Client: An isoleucine on one of the target's helices lies against aromatic side chains from both the framework and CDR3 of my nanobody. What can mutations do around this site?

The target is an anti-sigma factor antagonist from the Bacteroidota/Chlorobiota group: MQFSEERTGKFYVLNVSGRLDASTSSSFEEKLTSIIDSGEKNILINFKELDYISSMGLRVLLQAAKKVKVSQGSISLCEMKDNILEVFDIAGFTQVFQIYKTYNDAVA

The starting nanobody, numbered sequentially rather than by an antibody scheme: QVQLVESGGGLVQAGGSLRLSCAASGRTFGIWSMAWFRQAPGKEREFVAAVNWNGGTKYADSVKGRFTISRDNAKNTVFLQMNSLKPEDTAVYYCAALDLDGGGSYDDVFDYWGQGTQVTVSS

This is the structural model for those sequences.
Amino acid sequence: MQFSEERTGKFYVLNVSGRLDASTSSSFEEKLTSIIDSGEKNILINFKELDYISSMGLRVLLQAAKKVKVSQGSISLCEMKDNILEVFDIAGFTQVFQIYKTYNDAVA
Amino acid sequence: QVQLVESGGGLVQAGGSLRLSCAASGRTFGIWSMAWFRQAPGKEREFVAAVNWNGGTKYADSVKGRFTISRDNAKNTVFLQMNSLKPEDTAVYYCAALDLDGGGSYDDVFDYWGQGTQVTVSS
């Protein structure tokens, strides 16, 4: 599990690579919590390099979205591989998150 | 913990219908989504249908128009009405649940799985 971070316009961008499963979800949670606690309100997660997500990863993401919403912010997602997007769709998360096909669409 | 028990499987001739039920018990108030999967011998488990907390549904292309998923939230039960059955629908059908308020212990998309119910469609 690797992260990289950047700013683009109003967005704080978190790039995530590897797998979001039971062994990595705590690192993902800590990273998102740190970003939110630092005061960032417009967070974009780039999933281009994400290969797998489990229910543990989905839970962390939903909890982070709830947390940032308390601060009047939001989390958007982009660049999902087709298999990852299918998981979000089956789980009903496409009705919860703003999901962009490409990074450029998300930051426009 | 959530326990899932499937029922309603059996042998049916092609063109026939079956209705599967999946009853969830235990700590069920956090269930976000319930789904049906199936696995035929020698094949990987595949998605069939899902119903979400808000009533939204999704179907695999292979079953659209023939299968209907529904959920009785008061009883934490999900149903799969299977019409116009074909021999290729022969499989073990598994119920699954996603519980976003619980601590999933499985490294899977869905946290809880039933033991499965056999559906056999003869020609």
């Amino acid at each position: 599990m690797q992260f990289s971070e950047e700013r683009t316009g109003k967005f704080y961008v978190l790039n995530v690579s590897g797998r979001l499963d039971a062994s990595t979800s705590s690192s993902f949670e800590e990273k998102l919590t740190s970003i939110i606690d630092s005061g960032e309100k417009n967070i974009l997660i780039n999933f281009k390099e994400l290969d797998y997500i489990s229910s543990m990863g989905l839970r962390v993401l939903l909890q982070a979205a709830k947390k940032v919403k308390v601060s009047q912010g939001s989390i958007s997602l982009c660049e999902m591989k087709d298999n990852i997007l299918e998981v979000f769709d089956i789980a009903g998360f496409t009705q919860v998150f703003q999901i962009y096909k490409t990074y450029n669409d998300a930051v426009a | 913990q959530v326990q899932l028990v499937e029922s309603g499987g059996g042998l049916v001739q092609a063109g026939g219908s079956l209705r599967l039920s999946c009853a969830a018990s235990g700590r069920t108030f956090g269930i976000w989504s319930m789904a049906w999967f199936r696995q035929a011998p020698g094949k990987e488990r595949e998605f069939v249908a899902a119903v979400n907390w808000n009533g939204g549904t999704k179907y695999a292309d292979s079953v659209k128009g023939r299968f209907t998923i529904s959920r009785d939230n008061a009883k934490n039960t999900v149903f799969l009405q299977m019409n116009s059955l074909k021999p290729e629908d022969t499989a073990v059908y598994y119920c699954a649940a996603l519980d976003l308020d619980g601590g999933g212990s499985y490294d899977d998309v869905f946290d809880y799985w039933g033991q499965g119910t056999q559906v056999t469609v003869s020609s």

Consultant: None of these binders has been made or assayed, so every structure and binding effect is a prediction. That isoleucine is target I90, met by binder F47 and F110. Binder W32 rests on target L62, F93 and V96, binder K58 forms a salt bridge with target D89, and CDR3 hydrogen-bonds to target Y52, S55 and R59.

Client: What does N52W do in CDR2?

Consultant: It is predicted to improve binding. The asparagine only grazes target I90, A91 and G92, whereas tryptophan hydrogen-bonds to the I90 backbone and lies against A91, G92 and Q95. Its broad ring probably suits a surface where small residues leave backbone exposed. Binder W53 also gains contact with target G92 and V96, though binder N54 loses its hydrogen bond to Q95. This becomes the current lead.

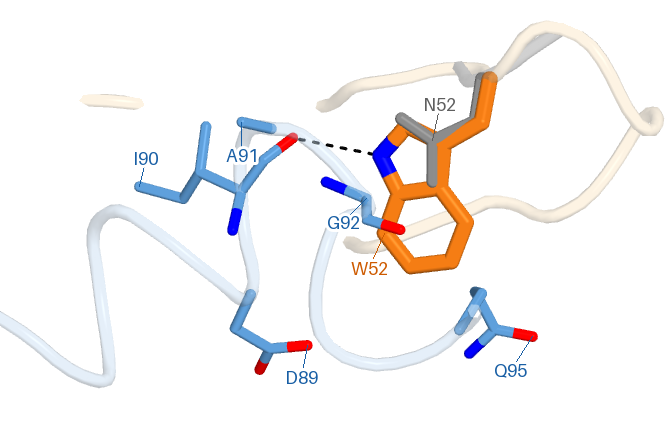
N52W beside target I90, A91, G92 and Q95, with the old side chain gray, the new one orange and target residues blue. These views use one predicted model apiece and draw its polar contacts as dashes; the discussion ignores those that don't recur across predictions.

Client: And W52Y/L98K, in CDR2 and CDR3?

Consultant: That is a large predicted loss, with no reliable pose. Tyrosine may not reproduce tryptophan's fit along target I90 to G92, and lysine puts a charge where leucine meets target S55. Either could be responsible.

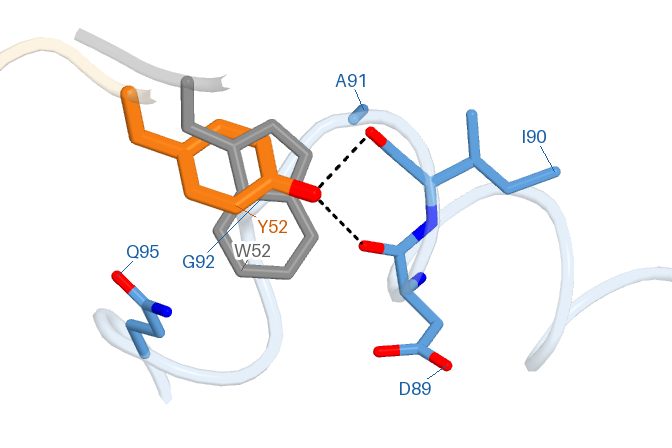
W52Y with target D89, I90, A91, G92 and Q95.

Client: How about D108E/V109A in CDR3?

Consultant: Predicted binding is essentially unchanged, so the current lead stays. Glutamate keeps the backbone hydrogen bonds to target S55, though not the one to target Y52. Alanine only brushes target V87, suggesting that valine's packing there contributes little.

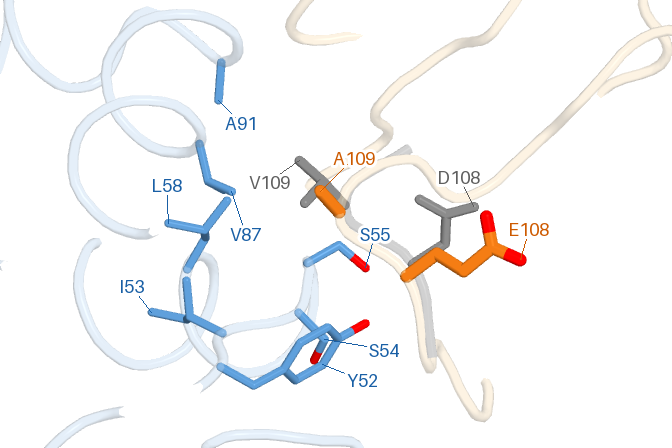
D108E/V109A near target Y52, S55 and V87.

Client: What about D108F/V109I at the same positions?

Consultant: Expected affinity stays about level, and neither mutation is kept. Isoleucine reaches target L58 as well as V87, while F108 retains the backbone bond to target Y52 but loses those to S55. Both positions seem tolerant, perhaps because 108 binds through its main chain.

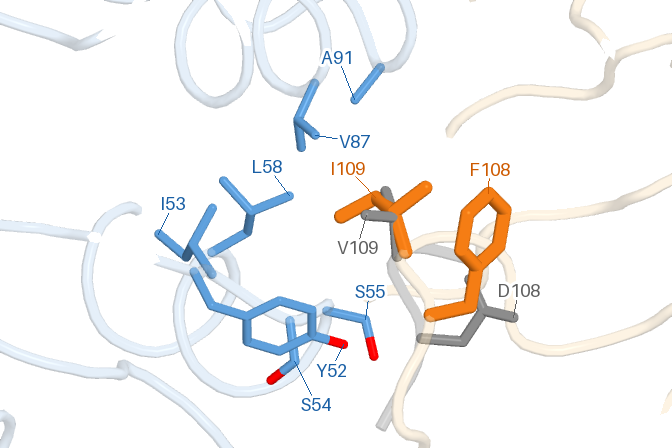
D108F/V109I near target Y52, S55, L58 and V87.

Client: What happens with S33W/D107T?

Consultant: The mutant is far less likely to bind, by the model, and has no dependable pose. Binder S33 in CDR1 just reaches target A91, so tryptophan may not fit. Threonine removes a CDR3 charge close to target D21, but might disturb the backbone bond to target Y52. Their effects cannot be separated.

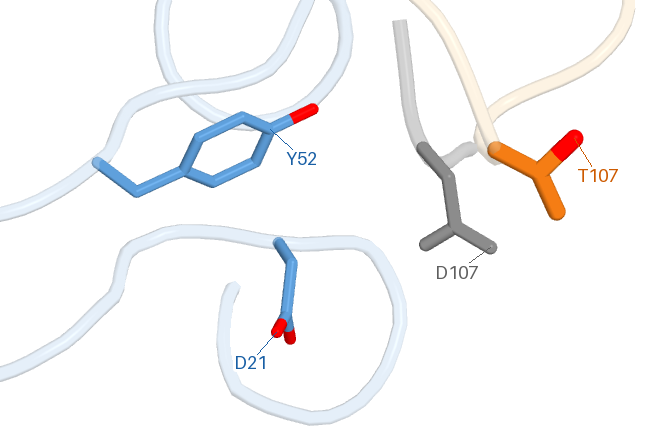
D107T with target D21 and Y52.

Client: And G102W in CDR3?

Consultant: It makes no appreciable difference to predicted binding and is not adopted. Glycine's backbone hydrogen bond to target R59 disappears, and the tryptophan hardly meets that residue, so the added bulk finds little to cover.

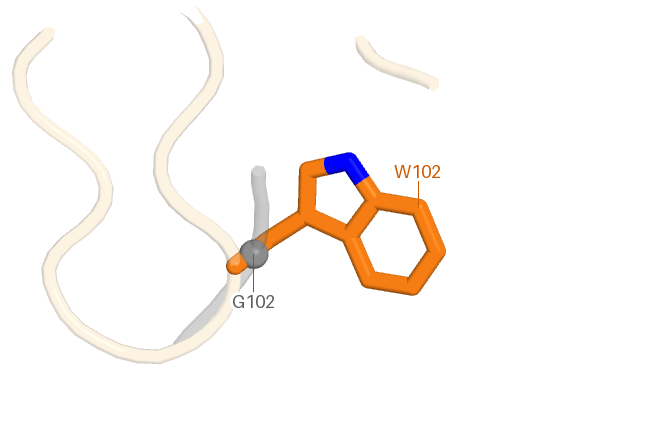
G102W, with no target residue near enough to be drawn.

Client: How does S33A/D99S fare?

Consultant: It is expected to enhance affinity and becomes the current lead. Alanine, like serine, only skims target A91, and S99 in CDR3 gives up aspartate's backbone bond to target R59. Elsewhere, binder L100 gains packing on target L58, binder D111 trades its hydrogen bond to S55 for packing, and binder W53 leaves G92. The contacts do not clearly explain the gain.

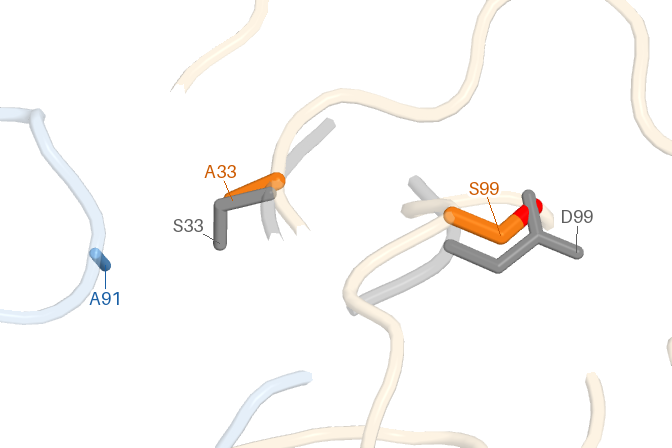
S33A/D99S with target A91.

Client: What of Y106F/D107S in CDR3?

Consultant: This pair is predicted to impair binding. Binder residue 106 stops packing against target A22, and serine lacks aspartate's hydrogen bond to the A22 backbone. Binder L98 and L100 also lose contact with target A91 and L58, respectively. Removing the charge near target D21 apparently does not compensate.

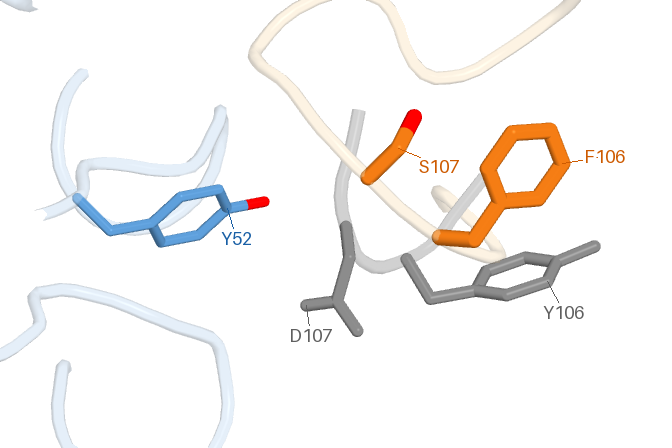
Y106F/D107S near target Y52, with the old binder overlaid on the new pose.

Client: And D107E/F110Y, also in CDR3?

Consultant: The model makes this mutant less likely to bind. Tyrosine stays against target I90 and adds a hydrogen bond to its backbone, but the longer glutamate loses the bond to target A22, and binder D108 loses one to S55. Aspartate's reach may matter, although neither mutation is isolated.

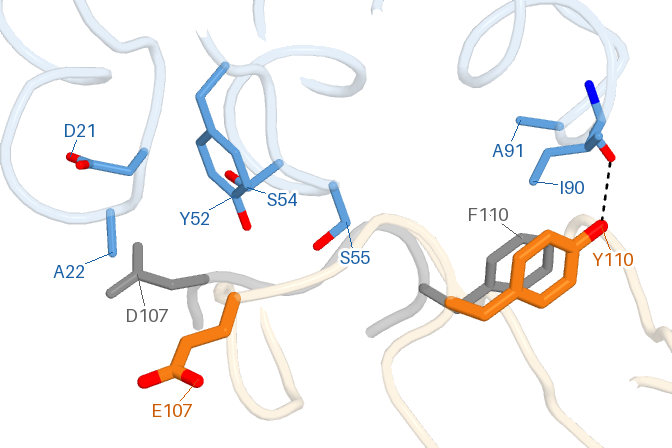
D107E/F110Y among target D21, A22, Y52, S55 and I90.

Client: What does A50F/W52I do in CDR2?

Consultant: It is expected to reduce affinity sharply, and no convincing pose emerges. Isoleucine cannot donate tryptophan's side-chain hydrogen bond to target I90, while phenylalanine adds bulk where alanine just reaches that same residue. Both could contribute.

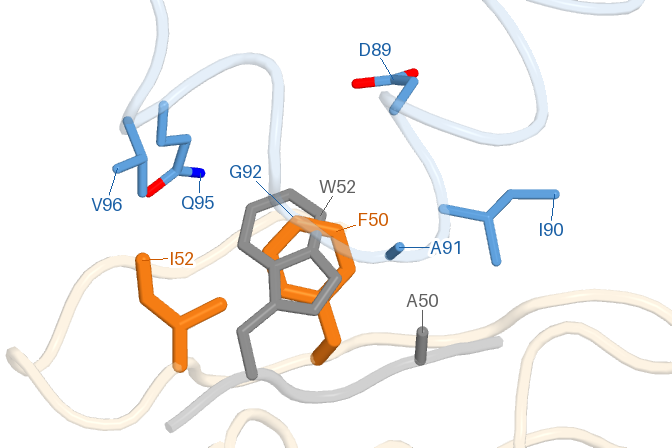
A50F/W52I with target I90, A91, G92 and Q95.

Client: How about N54G/L100Y?

Consultant: The predicted loss is large. Glycine in CDR2 gives up only a faint contact with target Q95. In CDR3, leucine sits against target L58, R59 and F93, whereas tyrosine moves to L62 and K66, with a backbone bond to Q63. The ring may be too big for leucine's place, though glycine could also loosen CDR2.

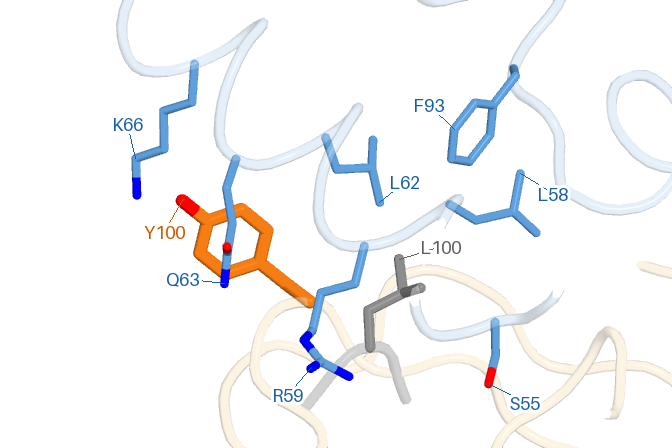
L100Y among target L58, R59, L62, Q63, K66 and F93.

Client: And Y106R/D111N in CDR3?

Consultant: That is a predicted gain, and both carry forward in the current lead. Arginine keeps tyrosine's contact with target A22, adds M56, and forms backbone hydrogen bonds to target S54 and S55. Asparagine rests on S55 as aspartate does. Binder W52 gains packing on target I90, although several contacts elsewhere lapse, including binder L100 with target L58. Arginine's long, flexible chain may help the loop settle, but the credit belongs to the pair.

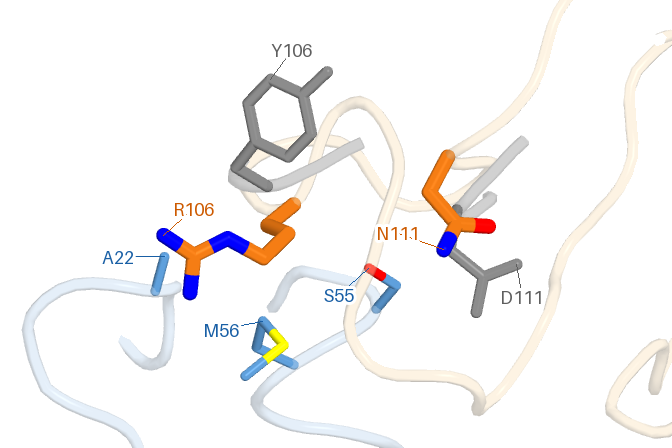
Y106R/D111N with target A22, S55 and M56.

Client: What about L100P/D107P in that loop?

Consultant: It is predicted to impair binding severely, leaving no trustworthy pose. Binder L100 bonds through its backbone to target R59, as D107 does to target Y52. Proline lacks an amide hydrogen and restricts the chain, so either mutation could disrupt this arrangement.

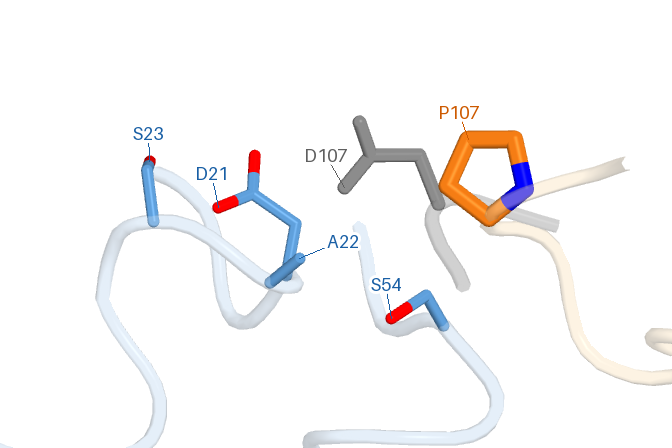
D107P near target D21, A22, S23 and S54, with the mutant overlaid on the earlier design's pose.

Client: And G102P?

Consultant: Affinity is expected to fall. Proline packs against target R59, which glycine only grazes, but binder R106 loses its contact with target A22 and its bond to S54, and binder L98 leaves S55. Since tryptophan is tolerated here in an earlier design, backbone restriction is a likelier cause than size.

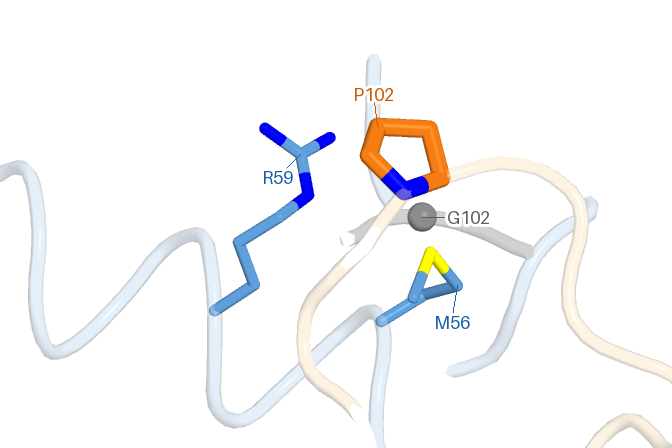
G102P with target M56 and R59.

Client: What does A50F do alone?

Consultant: It makes binding much less likely, by the model. Phenylalanine packs on target I90 where alanine scarcely reaches, while binder W53 loses target V96. The ring may crowd a spot already served by binder F47, W52 and F110. This also suggests that A50F could account for the A50F/W52I result.

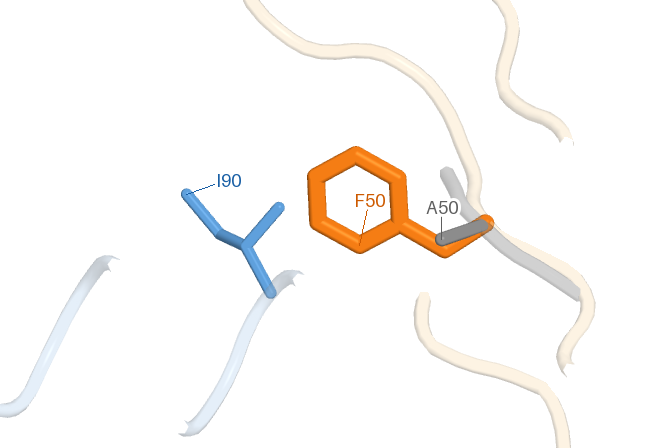
A50F with target I90.

Client: And D108N/F110N in CDR3?

Consultant: A large loss is predicted, and the pose shifts. N108 loses the backbone bonds to target S55, and N110 has no lasting target contact. Binder F47 and W52 stop packing on target I90, and binder W32 loses its bond to A91. Because 108 tolerates other substitutions, removing the ring at 110 is the likelier cause.

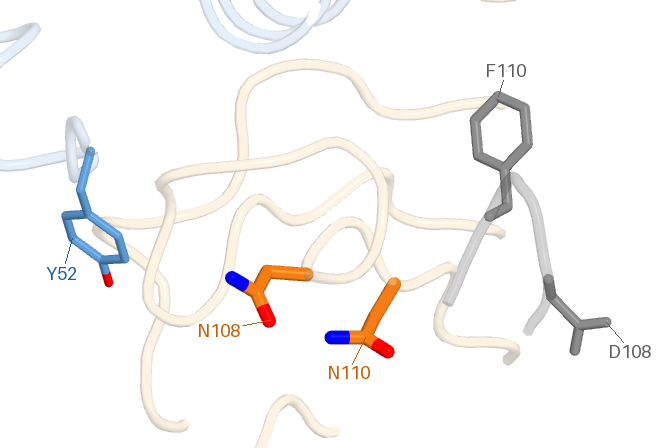
D108N/F110N near target Y52, with the old binder overlaid on the new pose.

Client: Which design comes out best overall?

Consultant: The one carrying S33A/N52W/D99S/Y106R/D111N. It is predicted to bind far better than the starting nanobody, with a confidently modelled interface.

Its sequence is: QVQLVESGGGLVQAGGSLRLSCAASGRTFGIWAMAWFRQAPGKEREFVAAVWWNGGTKYADSVKGRFTISRDNAKNTVFLQMNSLKPEDTAVYYCAALSLDGGGSRDDVFNYWGQGTQVTVSS

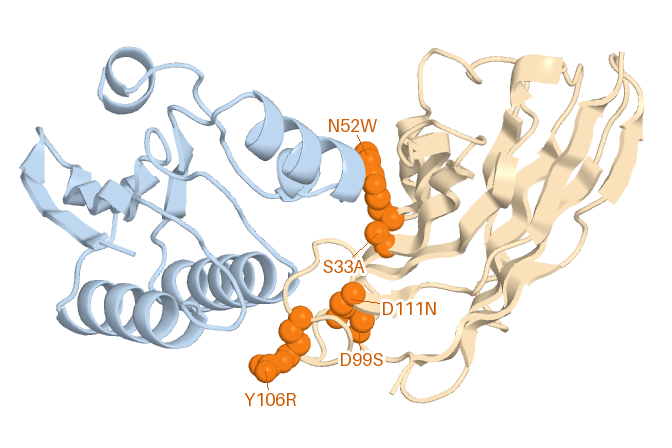
The final complex, with the target pale blue, the binder pale orange and side chains that differ from the start as orange spheres.

Client: So what does this target want from a binder?

Consultant: The predictions favor aromatic side chains around target I90, from binder F47, W52 and F110, with small alanines at binder 50 and 33. Tryptophan at 52 offers both a broad surface and a hydrogen bond to exposed backbone. Binder W32 covers target L62, F93 and V96, and binder K58 pairs with target D89, though neither is varied here.

In CDR3, they favor leucine at 100 against target R59, the R106 and N111 pair near target S55, and aspartate at 107 bonding to target A22 despite the nearby D21. Binder 108 and 109 are more forgiving. Avoid bulk at 50 and proline at 102, and, on the less direct evidence of paired mutations, avoid proline at 100 or 107 and a small polar residue at 110.